Shaping a minibinder for a DUF3846 protein

A phenylalanine in the target's C-terminal tail offers an aromatic ring to a binding site that also takes in several strands and an acidic loop. The target is a DUF3846 domain-containing protein from Bacillales, and the binder is a two-helix design of 64 residues.

Target sequence: MATMKVIVAEIEKELEVKEIEIMGNIYDALDEIAEGNVESITIWNDVVLWFNMDLQSDGSAFNFHLTEKSRIRNQDEYEPKVSVIGNAIFTGTDEDGEPVGLTEDEIKAVMSNFIDRKTYHQFTRI

Starting binder: MRRRRLQEAMEPYKVAELSATAYFLGAFEQGDRDGDEELKREARELFDARFDDFLRAKRAFLAQ

Structure prediction before any mutation:
Amino acid sequence: MATMKVIVAEIEKELEVKEIEIMGNIYDALDEIAEGNVESITIWNDVVLWFNMDLQSDGSAFNFHLTEKSRIRNQDEYEPKVSVIGNAIFTGTDEDGEPVGLTEDEIKAVMSNFIDRKTYHQFTRI
Amino acid sequence: MRRRRLQEAMEPYKVAELSATAYFLGAFEQGDRDGDEELKREARELFDARFDDFLRAKRAFLAQ
């Protein structure tokens, strides 16, 4: 039985490293966590974030802001570029874009980087 | 491989939607604080427009 390590980011919960079974359809497992059909974006190298694109924000679904890196800038000068609503999952990807397990270095990076859960931030009207 | 190509082609639209989400959250907080309903309306329109862009691009890609 094969498993893969992923990081689950549920709303208002600490990030959790989970091992999920690869038996059957891995997308069913991701869809279940995200509560819908997942879409993905590349975070960095082979690390990909999966999330439910169909969720509509109502404020209560906010999960986190993505930072470019873990290098937190001065809060007064920081404005989030992208934000994720709903539950999300970090995985690795193979050459075909299919989800695979995160390496230990990738896990360390995700656990220390990319996530900003502060709700306060500077806002600039465009 | 087809999934990879679709994912890569659609990624800019997904990022644009997540960017509109970030703007929406900030604009609604600021608009509530200032009583600025026009700001909130503009942010919602942008969010909806980016989601429509995503749907249109996905439909066009799949029609090929």
């Amino acid at each position: 039985m094969a498993t893969m390590k992923v990081i689950v980011a549920e709303i208002e919960k600490e990030l959790e490293v989970k091992e999920i079974e690869i038996m059957g359809n891995i997308y069913d497992a991701l869809d279940e966590i995200a509560e819908g059909n997942v879409e993905s974006i590349t975070i960095w190298n082979d690390v990909v974030l999966w999330f439910n694109m169909d969720l509509q924000s109502d404020g209560s679904a906010f999960n986190f802001h993505l930072t470019e890196k873990s290098r937190i800038r001065n809060q007064d000068e920081y404005e989030p570029k992208v934000s994720v609503i709903g539950n999300a999952i970090f995985t690795g990807t193979d050459e075909d874009g299919e989800p695979v397990g995160l390496t230990e270095d990738e896990i360390k990076a995700v656990m220390s980087n990319f996530i900003d859960r502060k709700t306060y931030h500077q806002f600039t009207r465009i | 491989m087809r999934r990879r190509r679709l994912q890569e082609a659609m990624e800019p639209y997904k990022v644009a939607e997540l960017s509109a989400t970030a703007y929406f959250l900030g604009a609604f907080e600021q608009g509530d604080r200032d009583g600025d309903e026009e700001l909130k309306r503009e942010a919602r329109e942008l969010f909806d427009a980016r989601f429509d862009d995503f749907l249109r691009a996905k439909r066009a890609f799949l029609a090929q």

All structures and binding effects here come from computation, with nothing measured in the laboratory. Each round applies its mutations to the baseline, the best design so far, and is judged against it.

Round 1. What does G26A, in the binder's first helix, do?

Result: It is predicted to weaken binding greatly. Binder Gly26 only grazes target Phe123, and with alanine the complex cannot be modelled reliably. There may be no room here even for a methyl group.

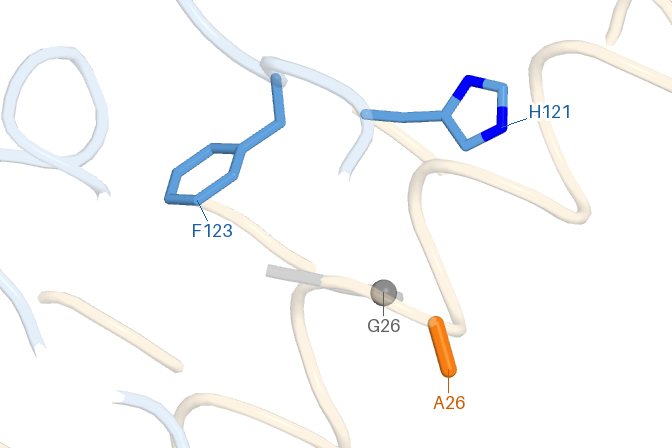
G26A near target His121 and Phe123, with the old side chain in gray, the new one in orange and target residues in blue. Throughout, dashed lines are the polar contacts of just the one model drawn; only those that persist from model to model count as bonds in the text.

Round 2. How does Q7Y, early in the first helix, fare?

Result: Predicted binding weakens sharply. Binder Gln7 brushes target Ser40, Trp50 and Gly97, whereas the tyrosine variant finds no dependable placement. A rigid ring may be too bulky where a flexible amide fits.

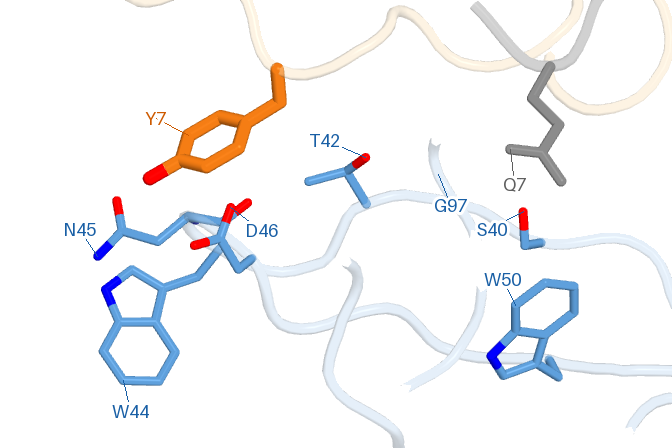
Q7Y laid onto the earlier pose, near target Ser40, Trp50 and Gly97.

Round 3. What follows from M1S/E11Q, at the N-terminus and in the first helix?

Result: The pair is predicted to strengthen binding greatly and enters the baseline. Binder Met1 has no steady partner, but Ser1 rests against target Asp96 and hydrogen-bonds to its backbone. Binder Gln11 keeps glutamate's packing on target Ile41 and Thr42 and its bond to the Thr42 backbone, while giving up the bond to that side chain.

Binder Arg3 also gains contact with target Glu98, and Gln7 bonds to the backbone of target Gly97 as binder Arg4 leaves that residue. Anchoring the terminus and removing a negative charge near an acidic surface could both help, but neither mutation is tested alone.

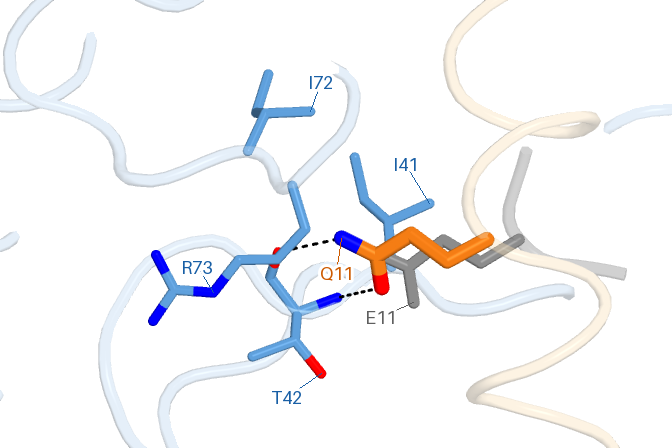
E11Q beside target Ile41, Thr42, Ile72 and Arg73.

Round 4. What happens with R4S/A22E, both in the first helix?

Result: Together they are predicted to weaken binding markedly. Binder Arg4's hydrogen bonds to the target backbone at Asp94 and Glu95 give way to serine packing on Asp96. Like alanine, binder Glu22 touches target Lys81 and Val82, and it adds hydrogen bonds to His65, Ser83 and His121. These may not repay the cost of burying a charge or losing the arginine.

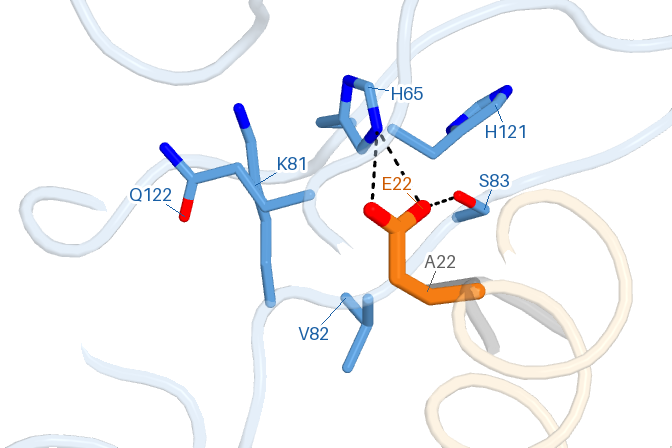
A22E among target His65, Lys81, Val82, Ser83 and His121.

Round 5. How does F47L, in the second helix, compare?

Result: It is predicted to strengthen binding and is carried forward. Binder Phe47 only skims target Leu55 and Gln56, while Leu47 settles against Ser57, and binder Thr21 gains contact with target Ile85. The smaller side chain probably fits this target helix more easily.

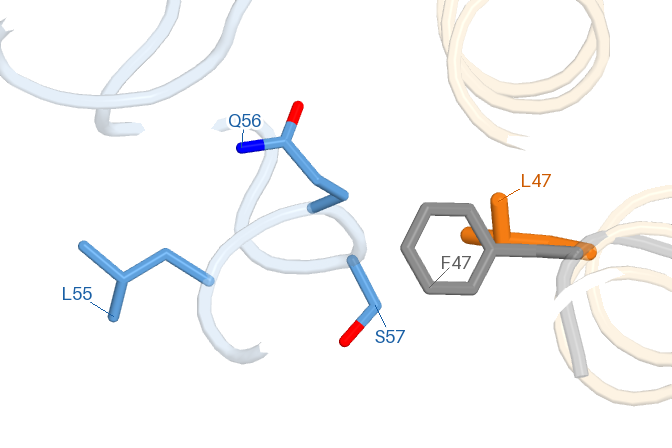
F47L next to target Leu55, Gln56 and Ser57.

Round 6. What does L39Y do in the second helix?

Result: Predicted binding weakens. Binder Leu39 lies against target Phe123 and Arg125, but tyrosine holds no steady contact. Binder Tyr23 also loses target Phe123 and its hydrogen bond to the Ile126 backbone, suggesting that the larger ring disturbs packing around the tail.

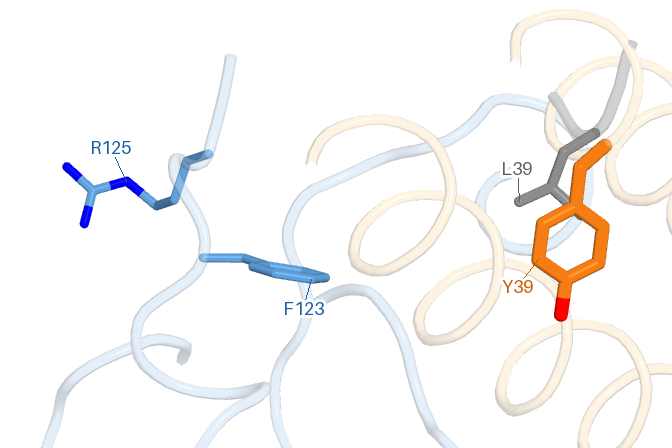
L39Y with target Phe123 and Arg125.

Round 7. What is the effect of A22V/F24A in the first helix?

Result: The pair is predicted to weaken binding. Binder Val22 adds target Ser83 to alanine's contacts with Lys81 and Val82, while binder Ala24 gives up the ring's faint touch on target Ser57 and Gly59. Binder Tyr23 again loses its bond to the tail. Either mutation could be responsible.

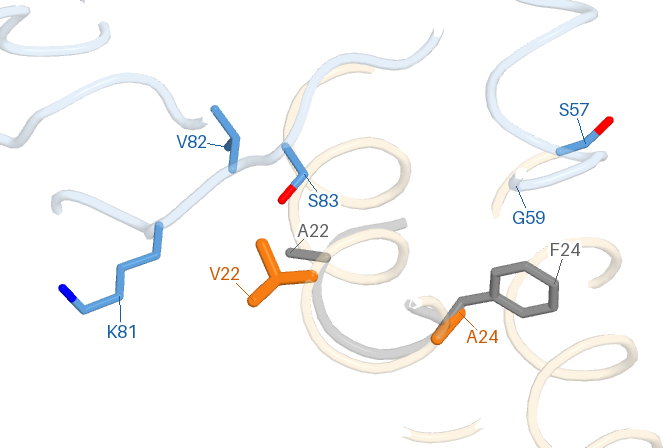
A22V/F24A near target Ser57, Gly59, Lys81, Val82 and Ser83.

Round 8. How does F24V/D36Y, in the first helix and connecting loop, fare?

Result: A large weakening of binding is predicted. Binder Val24 makes no lasting contact, and Tyr36 trades aspartate's salt bridge with target Arg125 for a glancing touch on Ile126. Binder Tyr23 lets go of target Phe123 and Ile126. The lost charge pair is a plausible cause, though it is not isolated.

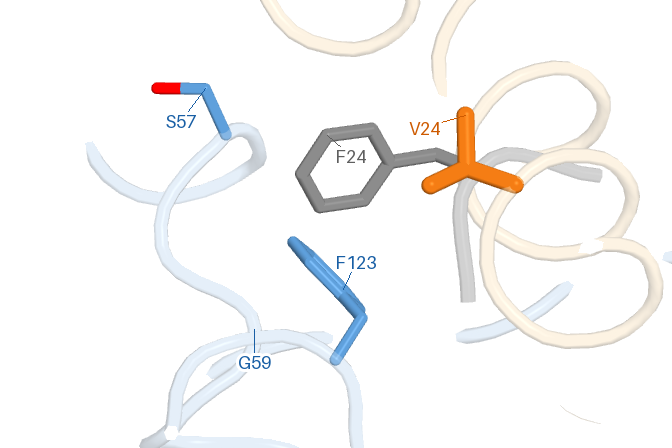
F24V with target Ser57, Gly59 and Phe123.

Round 9. What does shortening a first-helix side chain with Q11N do?

Result: It is predicted to weaken binding severely. Binder Gln11 lies on target Ile41 and Thr42 and bonds to the latter's backbone, but asparagine yields no trustworthy complex. Its amide, one carbon shorter, may not reach the strand.

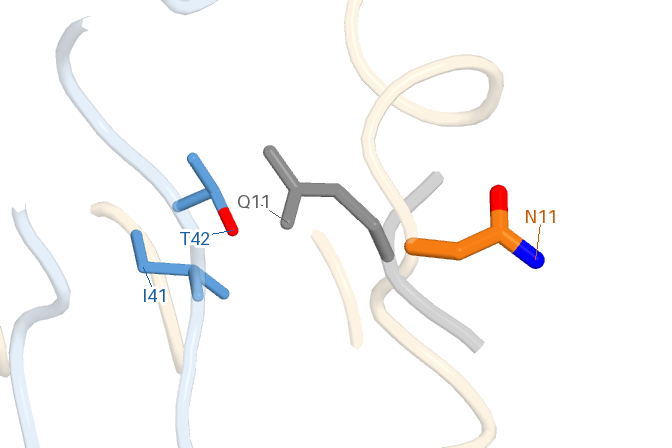
Q11N laid onto the earlier pose, beside target Ile41 and Thr42.

Round 10. And Q11I at the same position?

Result: Predicted binding again weakens greatly, with no reliable placement. Isoleucine's branched side chain cannot hydrogen-bond to target Thr42. Since glutamate and glutamine both support a complex, this position seems to need length and a polar tip together.

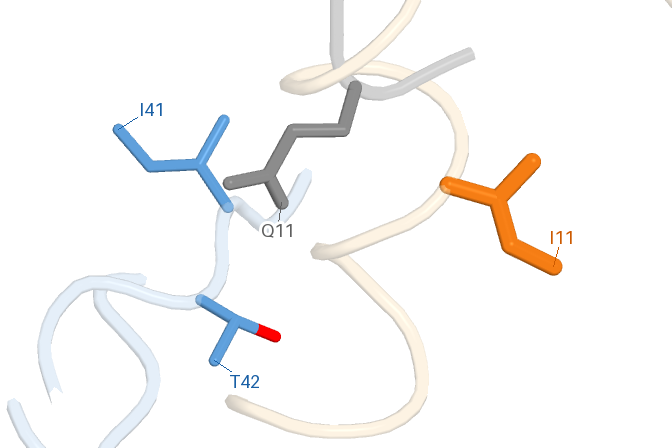
Q11I laid onto the earlier pose, beside target Ile41 and Thr42.

Round 11. What comes of L6Y, early in the first helix?

Result: The mutation is predicted to strengthen binding and joins the baseline. Binder Leu6 has no regular partner, whereas Tyr6 leans on target Glu39 and hydrogen-bonds to it. Binder Phe51 also gains target Asp54. Tyrosine's reach and hydroxyl plausibly suit the glutamate's carboxylate.

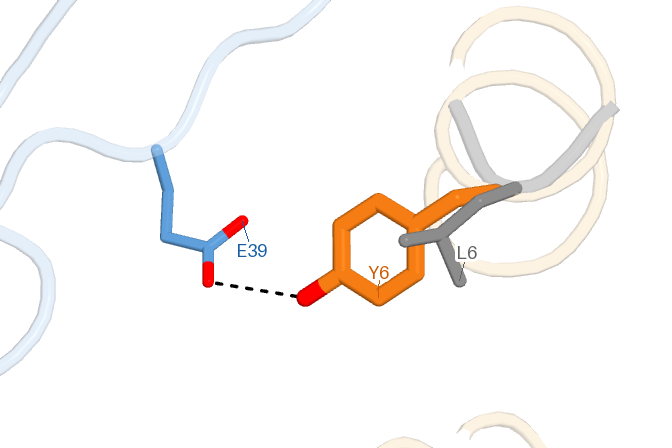
L6Y beside target Glu39.

Round 12. How does Q30M, late in the first helix, compare?

Result: Predicted binding is essentially unchanged, so the baseline keeps Gln30. Both side chains rest on target Phe123, which suggests that this contact does not depend on the amide.

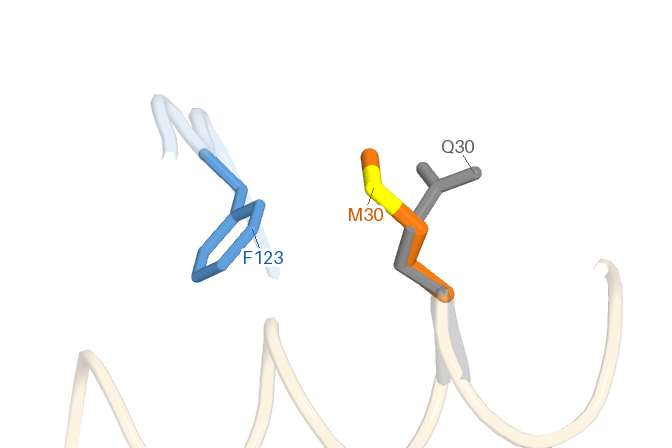
Q30M beside target Phe123.

Round 13. What happens with S1Y/A27F, at the N-terminus and late in the first helix?

Result: These mutations are predicted to weaken binding substantially. Binder Tyr1 scarcely meets target Asp96 and lacks serine's hydrogen bond, while binder Phe27 loses alanine's contact with target Phe123. Binder Gln7 and Tyr23 also lose their bonds to the target backbone. Either ring, or both, may be too large.

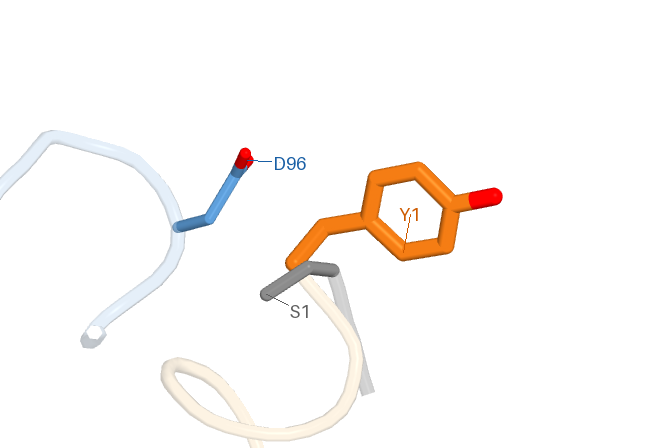
S1Y beside target Asp96.

Round 14. What does V15W do midway along the first helix?

Result: It leaves predicted binding about the same, and Val15 stays. Valine touches target Ile72, whereas tryptophan reaches Ile41, Arg71 and Val82. There appears to be room for bulk here, but no reward for it.

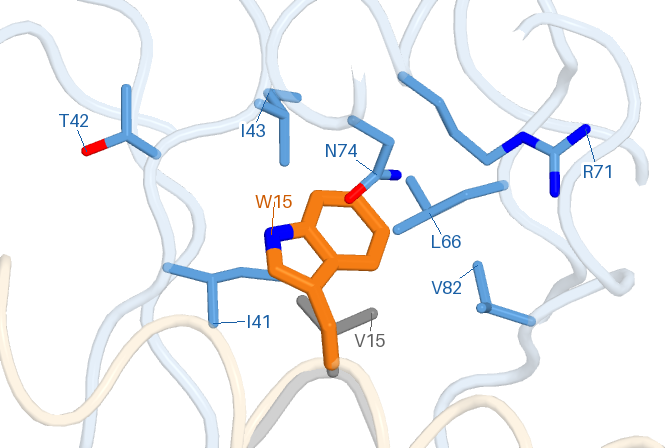
V15W among target Ile41, Arg71 and Val82.

Round 15. How does L18Y, a turn further along, fare?

Result: It is predicted to weaken binding greatly. Binder Leu18 nestles against target Phe51, Gln56 and Val82. Tyrosine exchanges Gln56 for target Ile41, Ser83 and Val84 and keeps the backbone hydrogen bond with Ser83. However, binder Tyr23, Leu47 and Phe51 all lose contacts, so the ring may wedge the surfaces apart elsewhere.

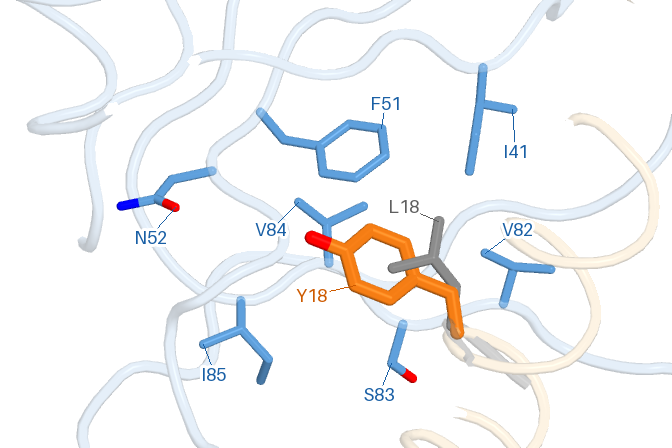
L18Y among target Ile41, Phe51, Val82, Ser83 and Val84.

Round 16. What is the effect of Y6K in the first helix?

Result: Predicted binding weakens steeply, and no credible complex forms. Lysine might be expected to pair with target Glu39, tyrosine's partner. The contacts do not explain so large a drop, since leucine is tolerated here without any steady contact.

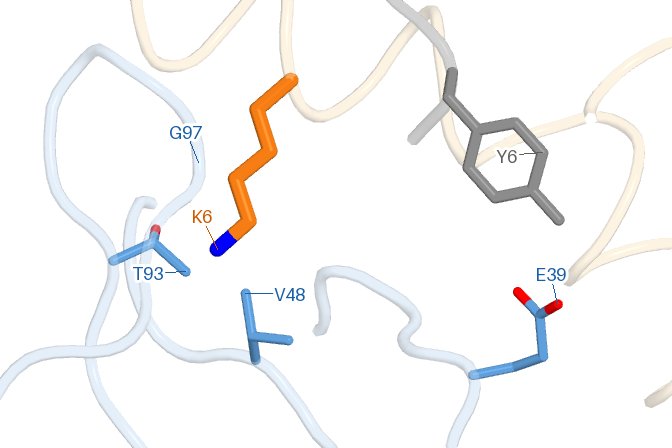
Y6K laid onto the earlier pose, near target Glu39, Val48, Thr93 and Gly97.

Round 17. What does reversing charges with R3E/R4E do at the start of the first helix?

Result: The pair is predicted to weaken binding greatly, and the binder sits differently. Binder Arg3 hydrogen-bonds to target Tyr27 and forms a salt bridge with Glu98, while binder Arg4 bonds to the backbone of target Glu95. Afterwards, binder Glu3 touches target Asp94 and Val100, and Glu4 has no steady partner. Repulsion from this acidic stretch is the likely reason.

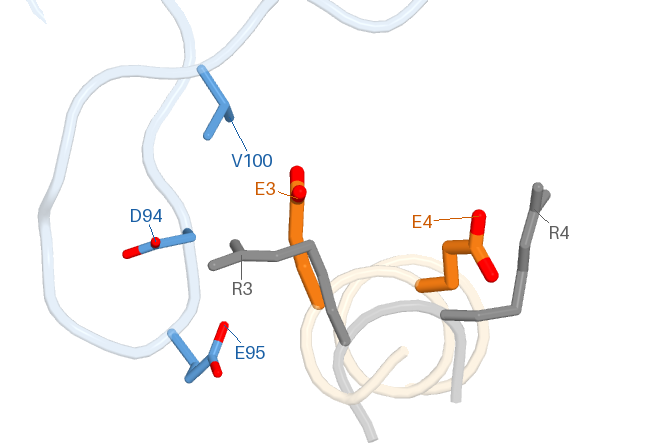
R3E/R4E with the old binder laid onto the new pose, near target Asp94, Glu95 and Val100.

The best design overall is the baseline from round 11. It carries M1S/L6Y/E11Q/F47L and is predicted to bind far more strongly than the start, through a confidently modelled interface.

Final binder: SRRRRYQEAMQPYKVAELSATAYFLGAFEQGDRDGDEELKREARELLDARFDDFLRAKRAFLAQ

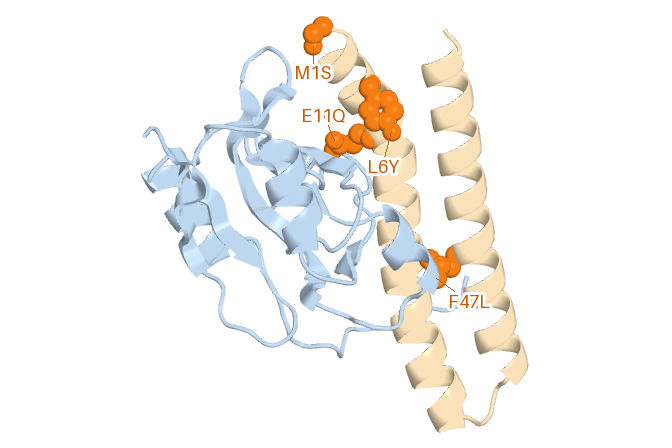
The whole final complex, with the target in pale blue, the binder in pale orange and side chains that differ from the start as orange spheres.

Near the target's acidic loop, the predictions favor a small polar residue at binder position 1, arginines at 3 and 4, and glutamine at 7. Along the target strand from Glu39 to Thr42, they favor binder Tyr6 and the long, neutral Gln11, with Lys14 and Lys58 supplying salt bridges. In the middle they prefer leucine to an aromatic ring at binder positions 18 and 47.

The target's tail, around Phe123 and Arg125, is held by the binder's aromatic Tyr23, aliphatic Ala27 and Leu39, and acidic Asp36 and Glu42. Binder positions 15 and 30 tolerate the alternatives tried. The predictions disfavor enlarging Gly26, shortening Gln11, lysine at 6, tyrosine at 7, 18 or 39, an acidic pair at 3 and 4, and changes that loosen Tyr23 from the tail.